# Mutations in a minibinder against a MarR-type protein

A tryptophan, set among tyrosine, leucine and valine side chains, is the most distinctive residue of this site on an HTH marR-type domain-containing protein from Ligilactobacillus equi.

Target sequence: MAVKDFHTYLRILEERDALYENYARQHGLKGKSLQMLLWLATYPQVTGQAVTQKLLAAKTYSTKQVVNATIKNWRAQGYLELLPLLADKRQKYLQLTAQGQKLATEIIAPLNHYESEAFTKLTEAEQAQLLALTRKYHANLKAQLVKEKG

Starting minibinder, 78 residues: DKRYLELFKVFKKVYKKVMKKRGVDVSGYSDDQFEITLNTFLAINGPGVTPESISKLLNSPEFAKSYDNALESYLRRQ

A model of the two together, with the target as the first chain:
């Protein structure tokens, strides 16, 4: 009984991920490109911090090769620039162009709206419980998967 | 150059004030962080930005809405 419920939970998560992949495909994005676009569009504006290739790879759980291919593609399309950091011009950071930022906003704003509409169909109590239970399970799973013995 | 330095000086002052009104304390940003923020602002608003226009652009409804969307997306993707 509990094992069957857990398999159902896993299947729901897989379906959720597929929904996001389908949304990305509707906008011509593949793989981790939607996640990369979201980080590029939001991180520097909110934090004042640079987005580097290393940061982008880490935040999207992508390889350096995948990130570099995406960067090359978006630079060729005029969406993205690679600029020197002013304090250390040997280091580079990624920045969306005005055209790239417009594209990102057109994709992100409807997505934020859809997610908000879906989430707010839960009561405030249900929202809090969902967060608490998801956090609890994630912490327990992380403890198991990171538990390595040498 | 001197024009960029003037933009930076004015932007830093105005940005601190605008963000404080929104409940965000950016007074601890380094100059590098302010410059990255300025360059992002310039990319959004185009080459016509002047020191005189910074306050209006930062306070515009369009920028405020864009910032709120960015903040929500960032917090959700944490």
């Amino acid at each position: 009984m509990a094992v069957k419920d857990f398999h159902t939970y896993l299947r729901i998560l897989e379906e959720r991920d597929a929904l996001y992949e389908n949304y990305a495909r509707q906008h011509g994005l593949k793989g981790k490109s939607l996640q990369m676009l979201l980080w590029l569009a939001t991180y520097p504006q909110v934090t004042g911090q640079a987005v580097t290739q290393k940061l982008l790879a880490a935040k999207t759980y992508s390889t350096k090769q995948v990130v570099n291919a995406t960067i090359k593609n978006w630079r060729a399309q005029g969406y993205l620039e690679l600029l020197p950091l002013l304090a250390d011009k040997r280091q580079k950071y990624l920045q969306l162009t005005a055209q790239g930022q417009k594209l990102a906003t057109e994709i992100i704003a409807p997505l934020n709206h859809y997610e908000s509409e879906a989430f707010t169909k839960l009561t405030e109590a249900e929202q809090a419980q969902l967060l608490a239970l998801t956090r609890k399970y994630h912490a327990n799973l992380k403890a198991q998967l990171v538990k390595e013995k040498g | 150059d001197k024009r960029y330095l003037e933009l930076f000086k004015v932007f830093k002052k105005v940005y601190k004030k605008v963000m404080k009104k929104r409940g965000v304390d950016v007074s601890g940003y380094s100059d590098d962080q302010f410059e990255i923020t300025l360059n992002t602002f310039l990319a959004i608003n185009g080459p016509g930005v002047t020191p005189e226009s910074i306050s209006k652009l930062l306070n515009s409804p369009e920028f405020a809405k864009s910032y709120d969307n960015a903040l929500e997306s960032y917090l959700r993707r944490q």

All structures here are computed, and every binding outcome is a prediction drawn from a modelled interface, not a measurement.

At the start, binder helix 4 lies against target W39, Y43 and V46 and reaches target N112 and E115. Binder helix 2 meets the target's loops and strands around A50, L86 and Y93. Each trial mutates the incumbent, the best design so far.

## Trial 1: T37L

Binder T37, in helix 2, grazes target P44 and G48. Set against the incumbent, T37L is at a large predicted disadvantage and is dropped. The variant cannot be placed reliably on the target; leucine may be too bulky for this spot.

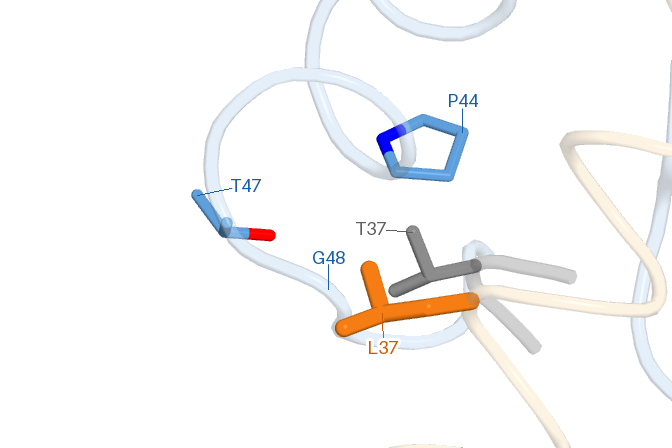
T37L overlaid on the earlier pose, with the old side chain gray, the new one orange, and target P44, T47 and G48 blue. Throughout, dashed lines are the polar contacts of just the one model drawn; a bond that most other predictions lack is treated as absent in the text.

## Trial 2: I36S and A70V

Binder I36 in helix 2 rests on target Q49 and A50, and binder A70 in helix 4 on target T42. The substitutions greatly reduce predicted affinity, so the incumbent stays. No dependable pose emerges. Lost nonpolar bulk at 36 or crowding at 70 could be responsible.

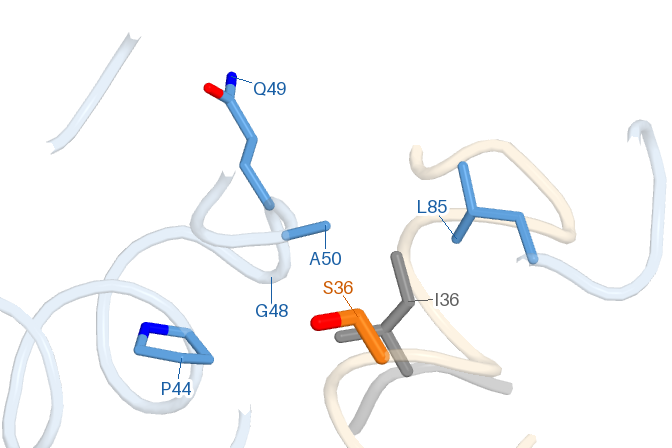
I36S with target P44, G48, Q49, A50 and L85.

## Trial 3: A70D

The methyl group of binder A70 sits against target T42. With A70D, the modelled grip loosens sharply, and alanine stays. The pose is uncertain, but burying a charge in place of a methyl group is plausibly costly.

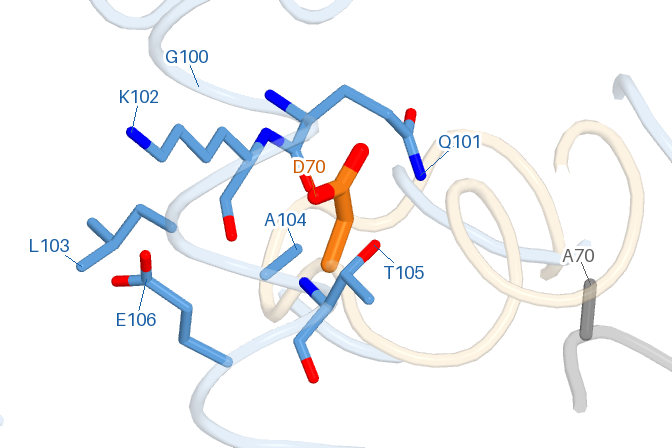
A70D overlaid on the earlier pose, with target G100 to E106.

## Trial 4: A70D and E72S

In binder helix 4, A70 meets target T42 and E72 brushes target S116. Given both mutations, predicted binding drops, and neither is kept. The drop is milder than for A70D alone, but there is no reliable pose to show why.

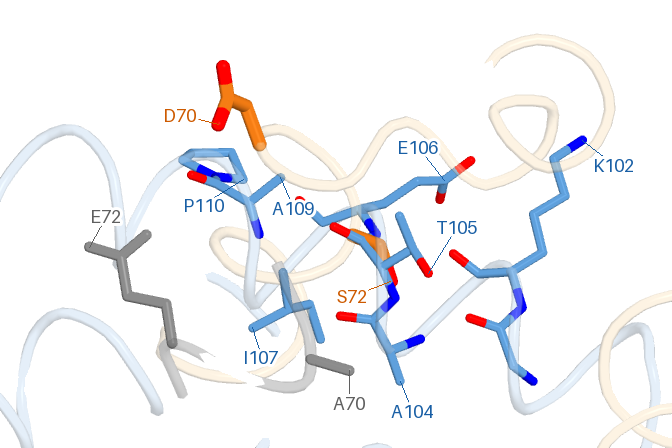
A70D and E72S overlaid on the earlier pose, with target residues including T105, A109 and P110.

## Trial 5: N39S

Binder N39, in helix 2, hydrogen-bonds to target Y93 and, through its backbone, to target Q95. The predicted consequence of N39S is that binding worsens, so asparagine remains. The variant's placement is unclear; serine may be too short to reach the tyrosine.

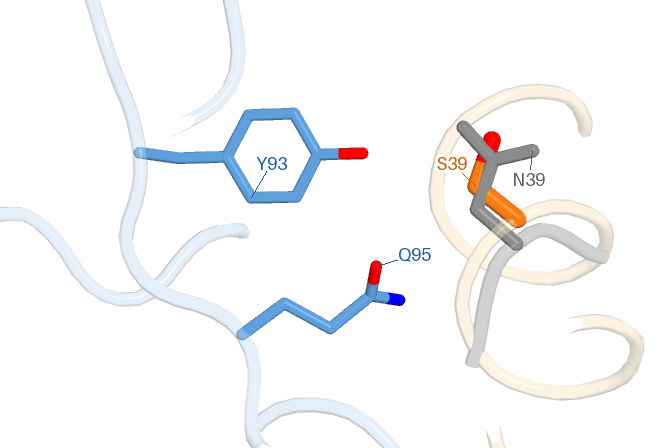
N39S overlaid on the earlier pose, with target Y93 and Q95.

## Trial 6: Y4F and F63L

Binder Y4 in helix 1 has no lasting target contact, and binder F63 in helix 4 skims target Q45. Predicted binding strength seems far lower than for the incumbent, which stays. The variant has no trustworthy pose, and such marginal contacts do not explain the loss.

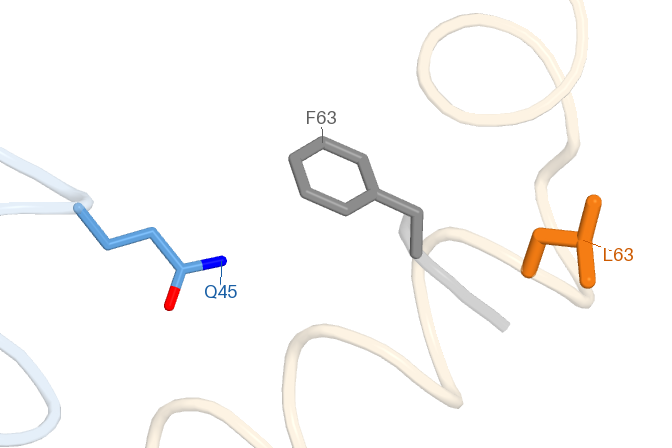
F63L overlaid on the earlier pose, with target Q45.

## Trial 7: Y15L and A70T

Binder Y15, in helix 1, just reaches target Q45, while binder A70 sits on target T42. In the predicted comparison, the advantage goes heavily to the incumbent. The pose is unresolved. Every larger residue tried at 70 accompanies a loss, suggesting limited room, although only aspartate is tested alone.

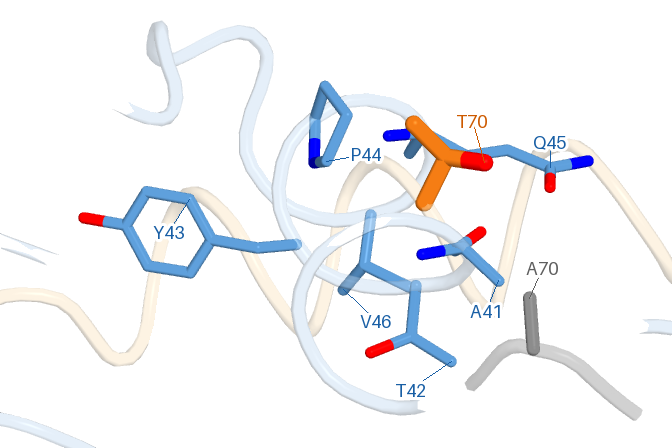
A70T overlaid on the earlier pose, with target A41 to V46.

## Trial 8: R76E

Binder R76, in helix 4, hydrogen-bonds to target N112 and lies against target E115 in a salt bridge. The R76E substitution greatly enhances predicted affinity, and the variant becomes the incumbent.

Binder E76 now puts a negative charge near target E115, so local chemistry does not explain the gain. Elsewhere, binder D32 and Q33 gain hydrogen bonds to the backbones of target L86 and T47, respectively, and binder I36 meets target P44. The bonds from binder N39 to target Q95 and binder S73 to target N112 disappear. A better seating of helix 2 may outweigh these losses.

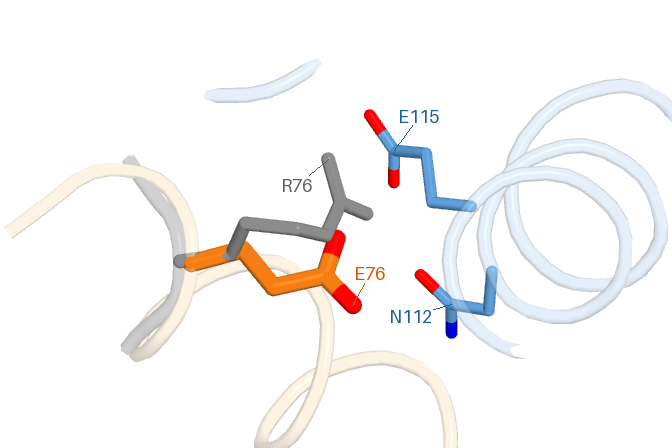
R76E with target N112 and E115.

## Trial 9: Y15H and E76R

Binder Y15 lightly touches target Q45, and binder E76 lies near the like charge of target E115. With both mutations, the modelled grip tightens, and this variant becomes the incumbent.

The restored R76 forms a salt bridge with target E115 and hydrogen-bonds to target S116 and the backbone of target N112. Binder E72 also bonds to target S116. Only Y15H now separates the design from the start, so it accounts for the net gain over that design. Binder H15 has no persistent target contact, which suggests an indirect effect.

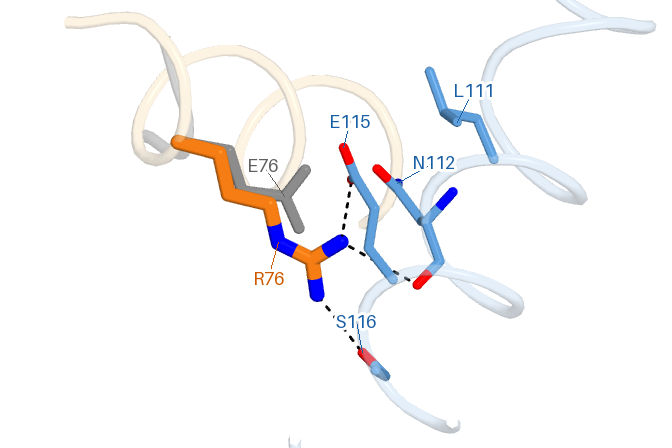
E76R with target L111, N112, E115 and S116.

## Trial 10: Y29W and N39E

Binder Y29, in a loop, lies on target T47 and G48 and hydrogen-bonds to their backbones. Binder N39 touches target L83 and bonds to target Y93. Given these mutations, predicted binding drops steeply, and the incumbent stays. No pose is convincing; either the larger ring or the new charge may fit poorly.

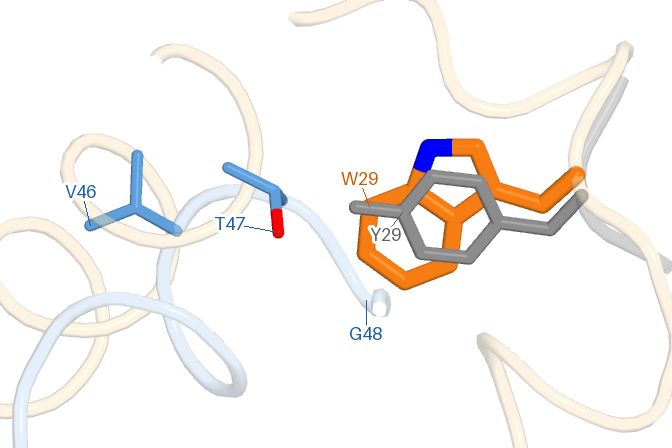
Y29W overlaid on the earlier pose, with target V46, T47 and G48.

## Trial 11: I36V and R77A

Binder I36 nestles among target P44, Q49, A50 and Y93. Binder R77, in helix 4, lies against target L38 and W39 and pairs with target E115. For this combination, computed binding worsens, and neither mutation is kept.

V36 trades target Q49 for G48, while A77 retains only target W39. Binder E72 and R76 also lose hydrogen bonds, to target S116 and N112 respectively. Reduced packing and the missing salt bridge may both contribute.

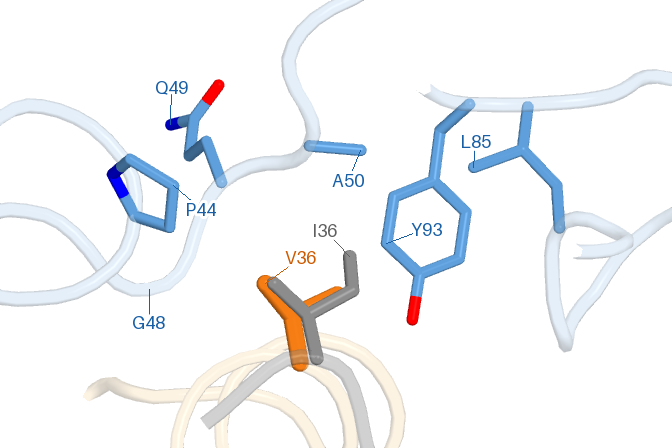
I36V with target P44, G48, Q49, A50, L85 and Y93.

## Trial 12: Y29I and D32F

Binder Y29 bonds to target T47 and G48. Binder D32, in helix 2, lies along target L85 to A87 and bonds to the backbone of that loop. Modelled binding strength seems lower than for the incumbent, which remains.

I29 makes no steady contact, and F32 touches target L85 and L86 without hydrogen bonds. Binder Q33, I36 and N39 also lose contacts, suggesting that the nonpolar pair unsettles helix 2.

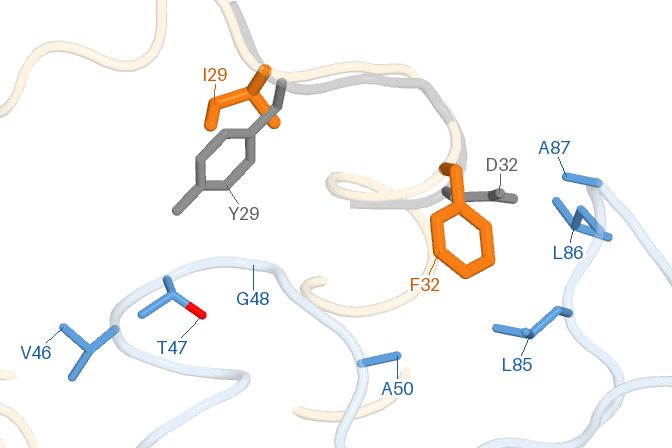
Y29I and D32F with target residues including T47, G48 and L85 to A87.

## Trial 13: I36V and E72Y

Binder I36 contacts target P44, Q49, A50 and Y93, while binder E72 touches target N112 and bonds to target S116. Between variant and incumbent, the predicted advantage lies with the incumbent.

V36 again trades target Q49 for G48. Y72 keeps target N112, but both it and binder R76 lack bonds to target S116. Either the smaller side chain at 36 or the thinner polar network could explain the loss.

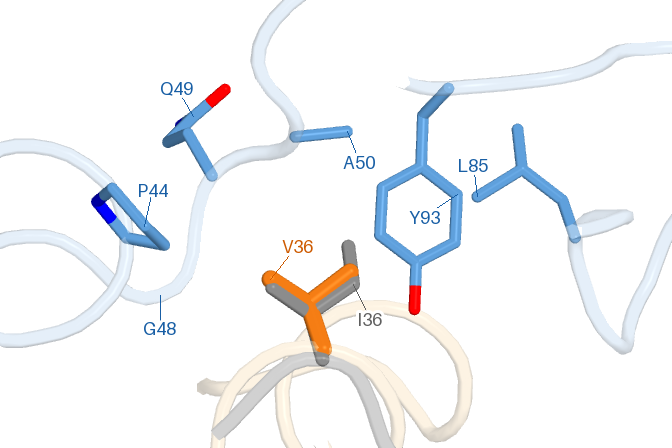
I36V beside target P44, G48, Q49, A50, L85 and Y93.

## Trial 14: R76Q

Binder R76 engages target N112, E115 and S116. The R76Q substitution greatly reduces predicted affinity, so arginine stays. Q76 holds no lasting contact, the pose shifts, and binder E72 loses its bond to target S116. Arginine appears to support this network in the H15 design, but glutamate's gain in the Y15 design argues against a simple need for positive charge.

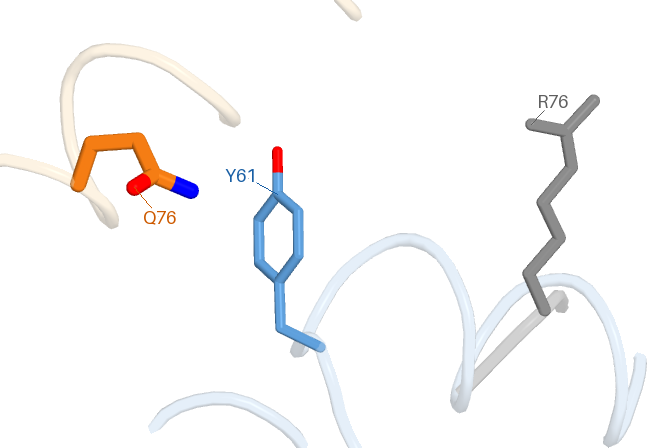
R76Q, with the old binder overlaid on the new pose and target Y61 drawn.

## Trial 15: Y29G and D32Q

Binder Y29 bonds to the target backbone at T47 and G48, and binder D32 does so at L86 and A87. The variant's modelled grip neither tightens nor loosens appreciably, and the incumbent stays.

G29 loses the contacts and Q32 touches only target L85, while binder E35 gains contact with target L86. The original hydrogen bonds thus seem dispensable, and the loss in trial 12 may owe more to the residues introduced.

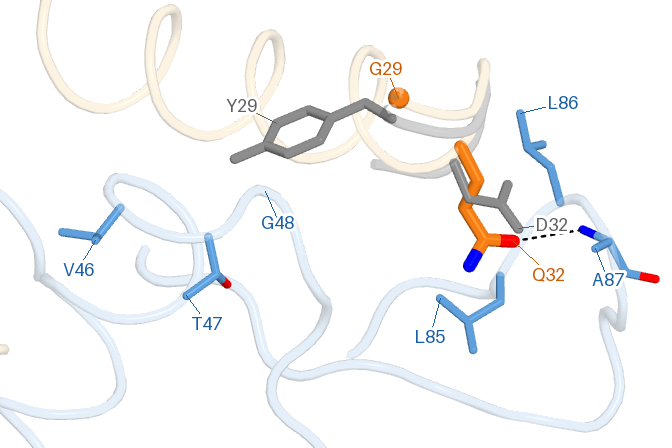
Y29G and D32Q with target V46 to G48 and L85 to A87.

## Trial 16: A43D and I44V

In binder helix 2, A43 skirts target Q95 to A98 and Q101, and I44 leans on target Q101. Given both mutations, predicted binding falls sharply, and they are discarded. Neither new residue keeps steady contact, the pose shifts, and binder D32 and I36 lose contacts. A charge at 43 or shorter reach at 44 may displace the helix.

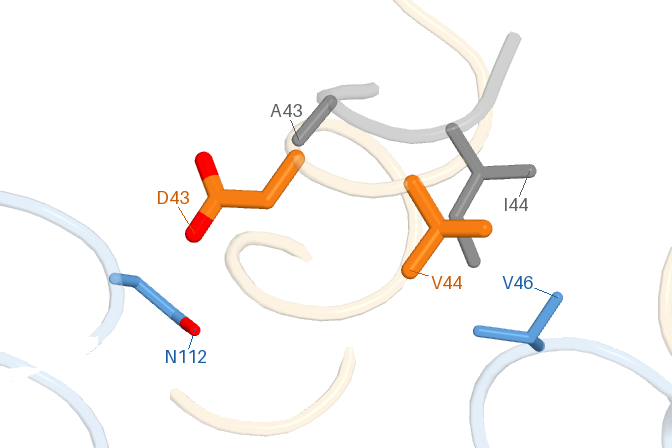
A43D and I44V, with the old binder overlaid on the new pose and target V46 and N112 drawn.

## Trial 17: Y74L

Binder Y74, in helix 4, sits among target W39, Y43, V46 and T47. The predicted consequence of Y74L is far worse binding, and tyrosine stays. No reliable pose results. Leucine probably cannot replace a broad aromatic ring against this patch.

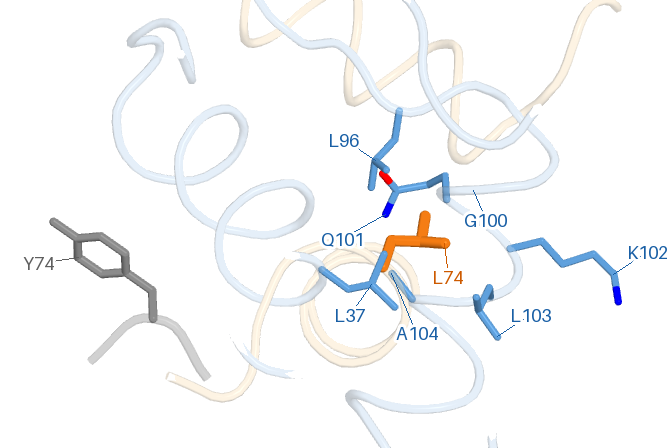
Y74L overlaid on the earlier pose, with target L37, L96 and G100 to A104.

## The resulting design

The best design comes from trial 9 and differs from the start only by Y15H. Its predicted binding is far better than the start's, and its interface is confidently modelled.

Final sequence: DKRYLELFKVFKKVHKKVMKKRGVDVSGYSDDQFEITLNTFLAINGPGVTPESISKLLNSPEFAKSYDNALESYLRRQ

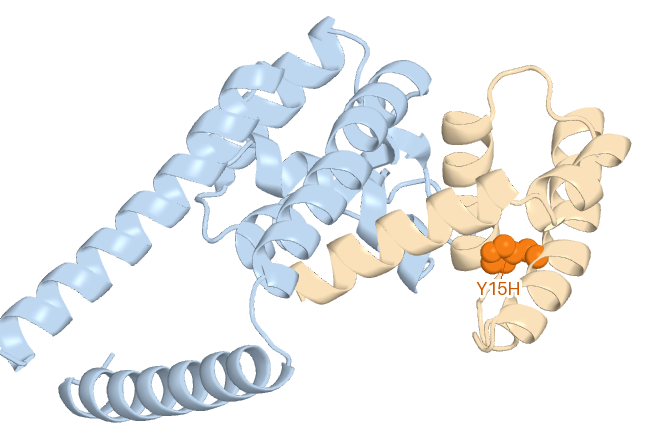
The final complex, with the target pale blue, the binder pale orange and the side chain changed by Y15H as orange spheres.

## What this target wants

The predictions favor an interface carried by binder helices 2 and 4. On helix 4, they favor an aromatic ring at 74 against target W39 and Y43, and a small, uncharged residue at 70 against target T42. With histidine at binder position 15, they favor arginine over glutamine at 76, facing target N112, E115 and S116; with tyrosine at 15, however, glutamate outperforms arginine. Support for binder E72 and R77 comes only from paired mutations.

On helix 2, they favor threonine at 37, asparagine at 39 beside target Y93 and, on paired evidence, isoleucine at 36 near target P44 and A50. Binder positions 29 and 32 tolerate glycine and glutamine together. The predictions disfavor leucine at binder 37 or 74, aspartate at 70, and the pairs Y4F/F63L, Y29W/N39E, Y29I/D32F and A43D/I44V.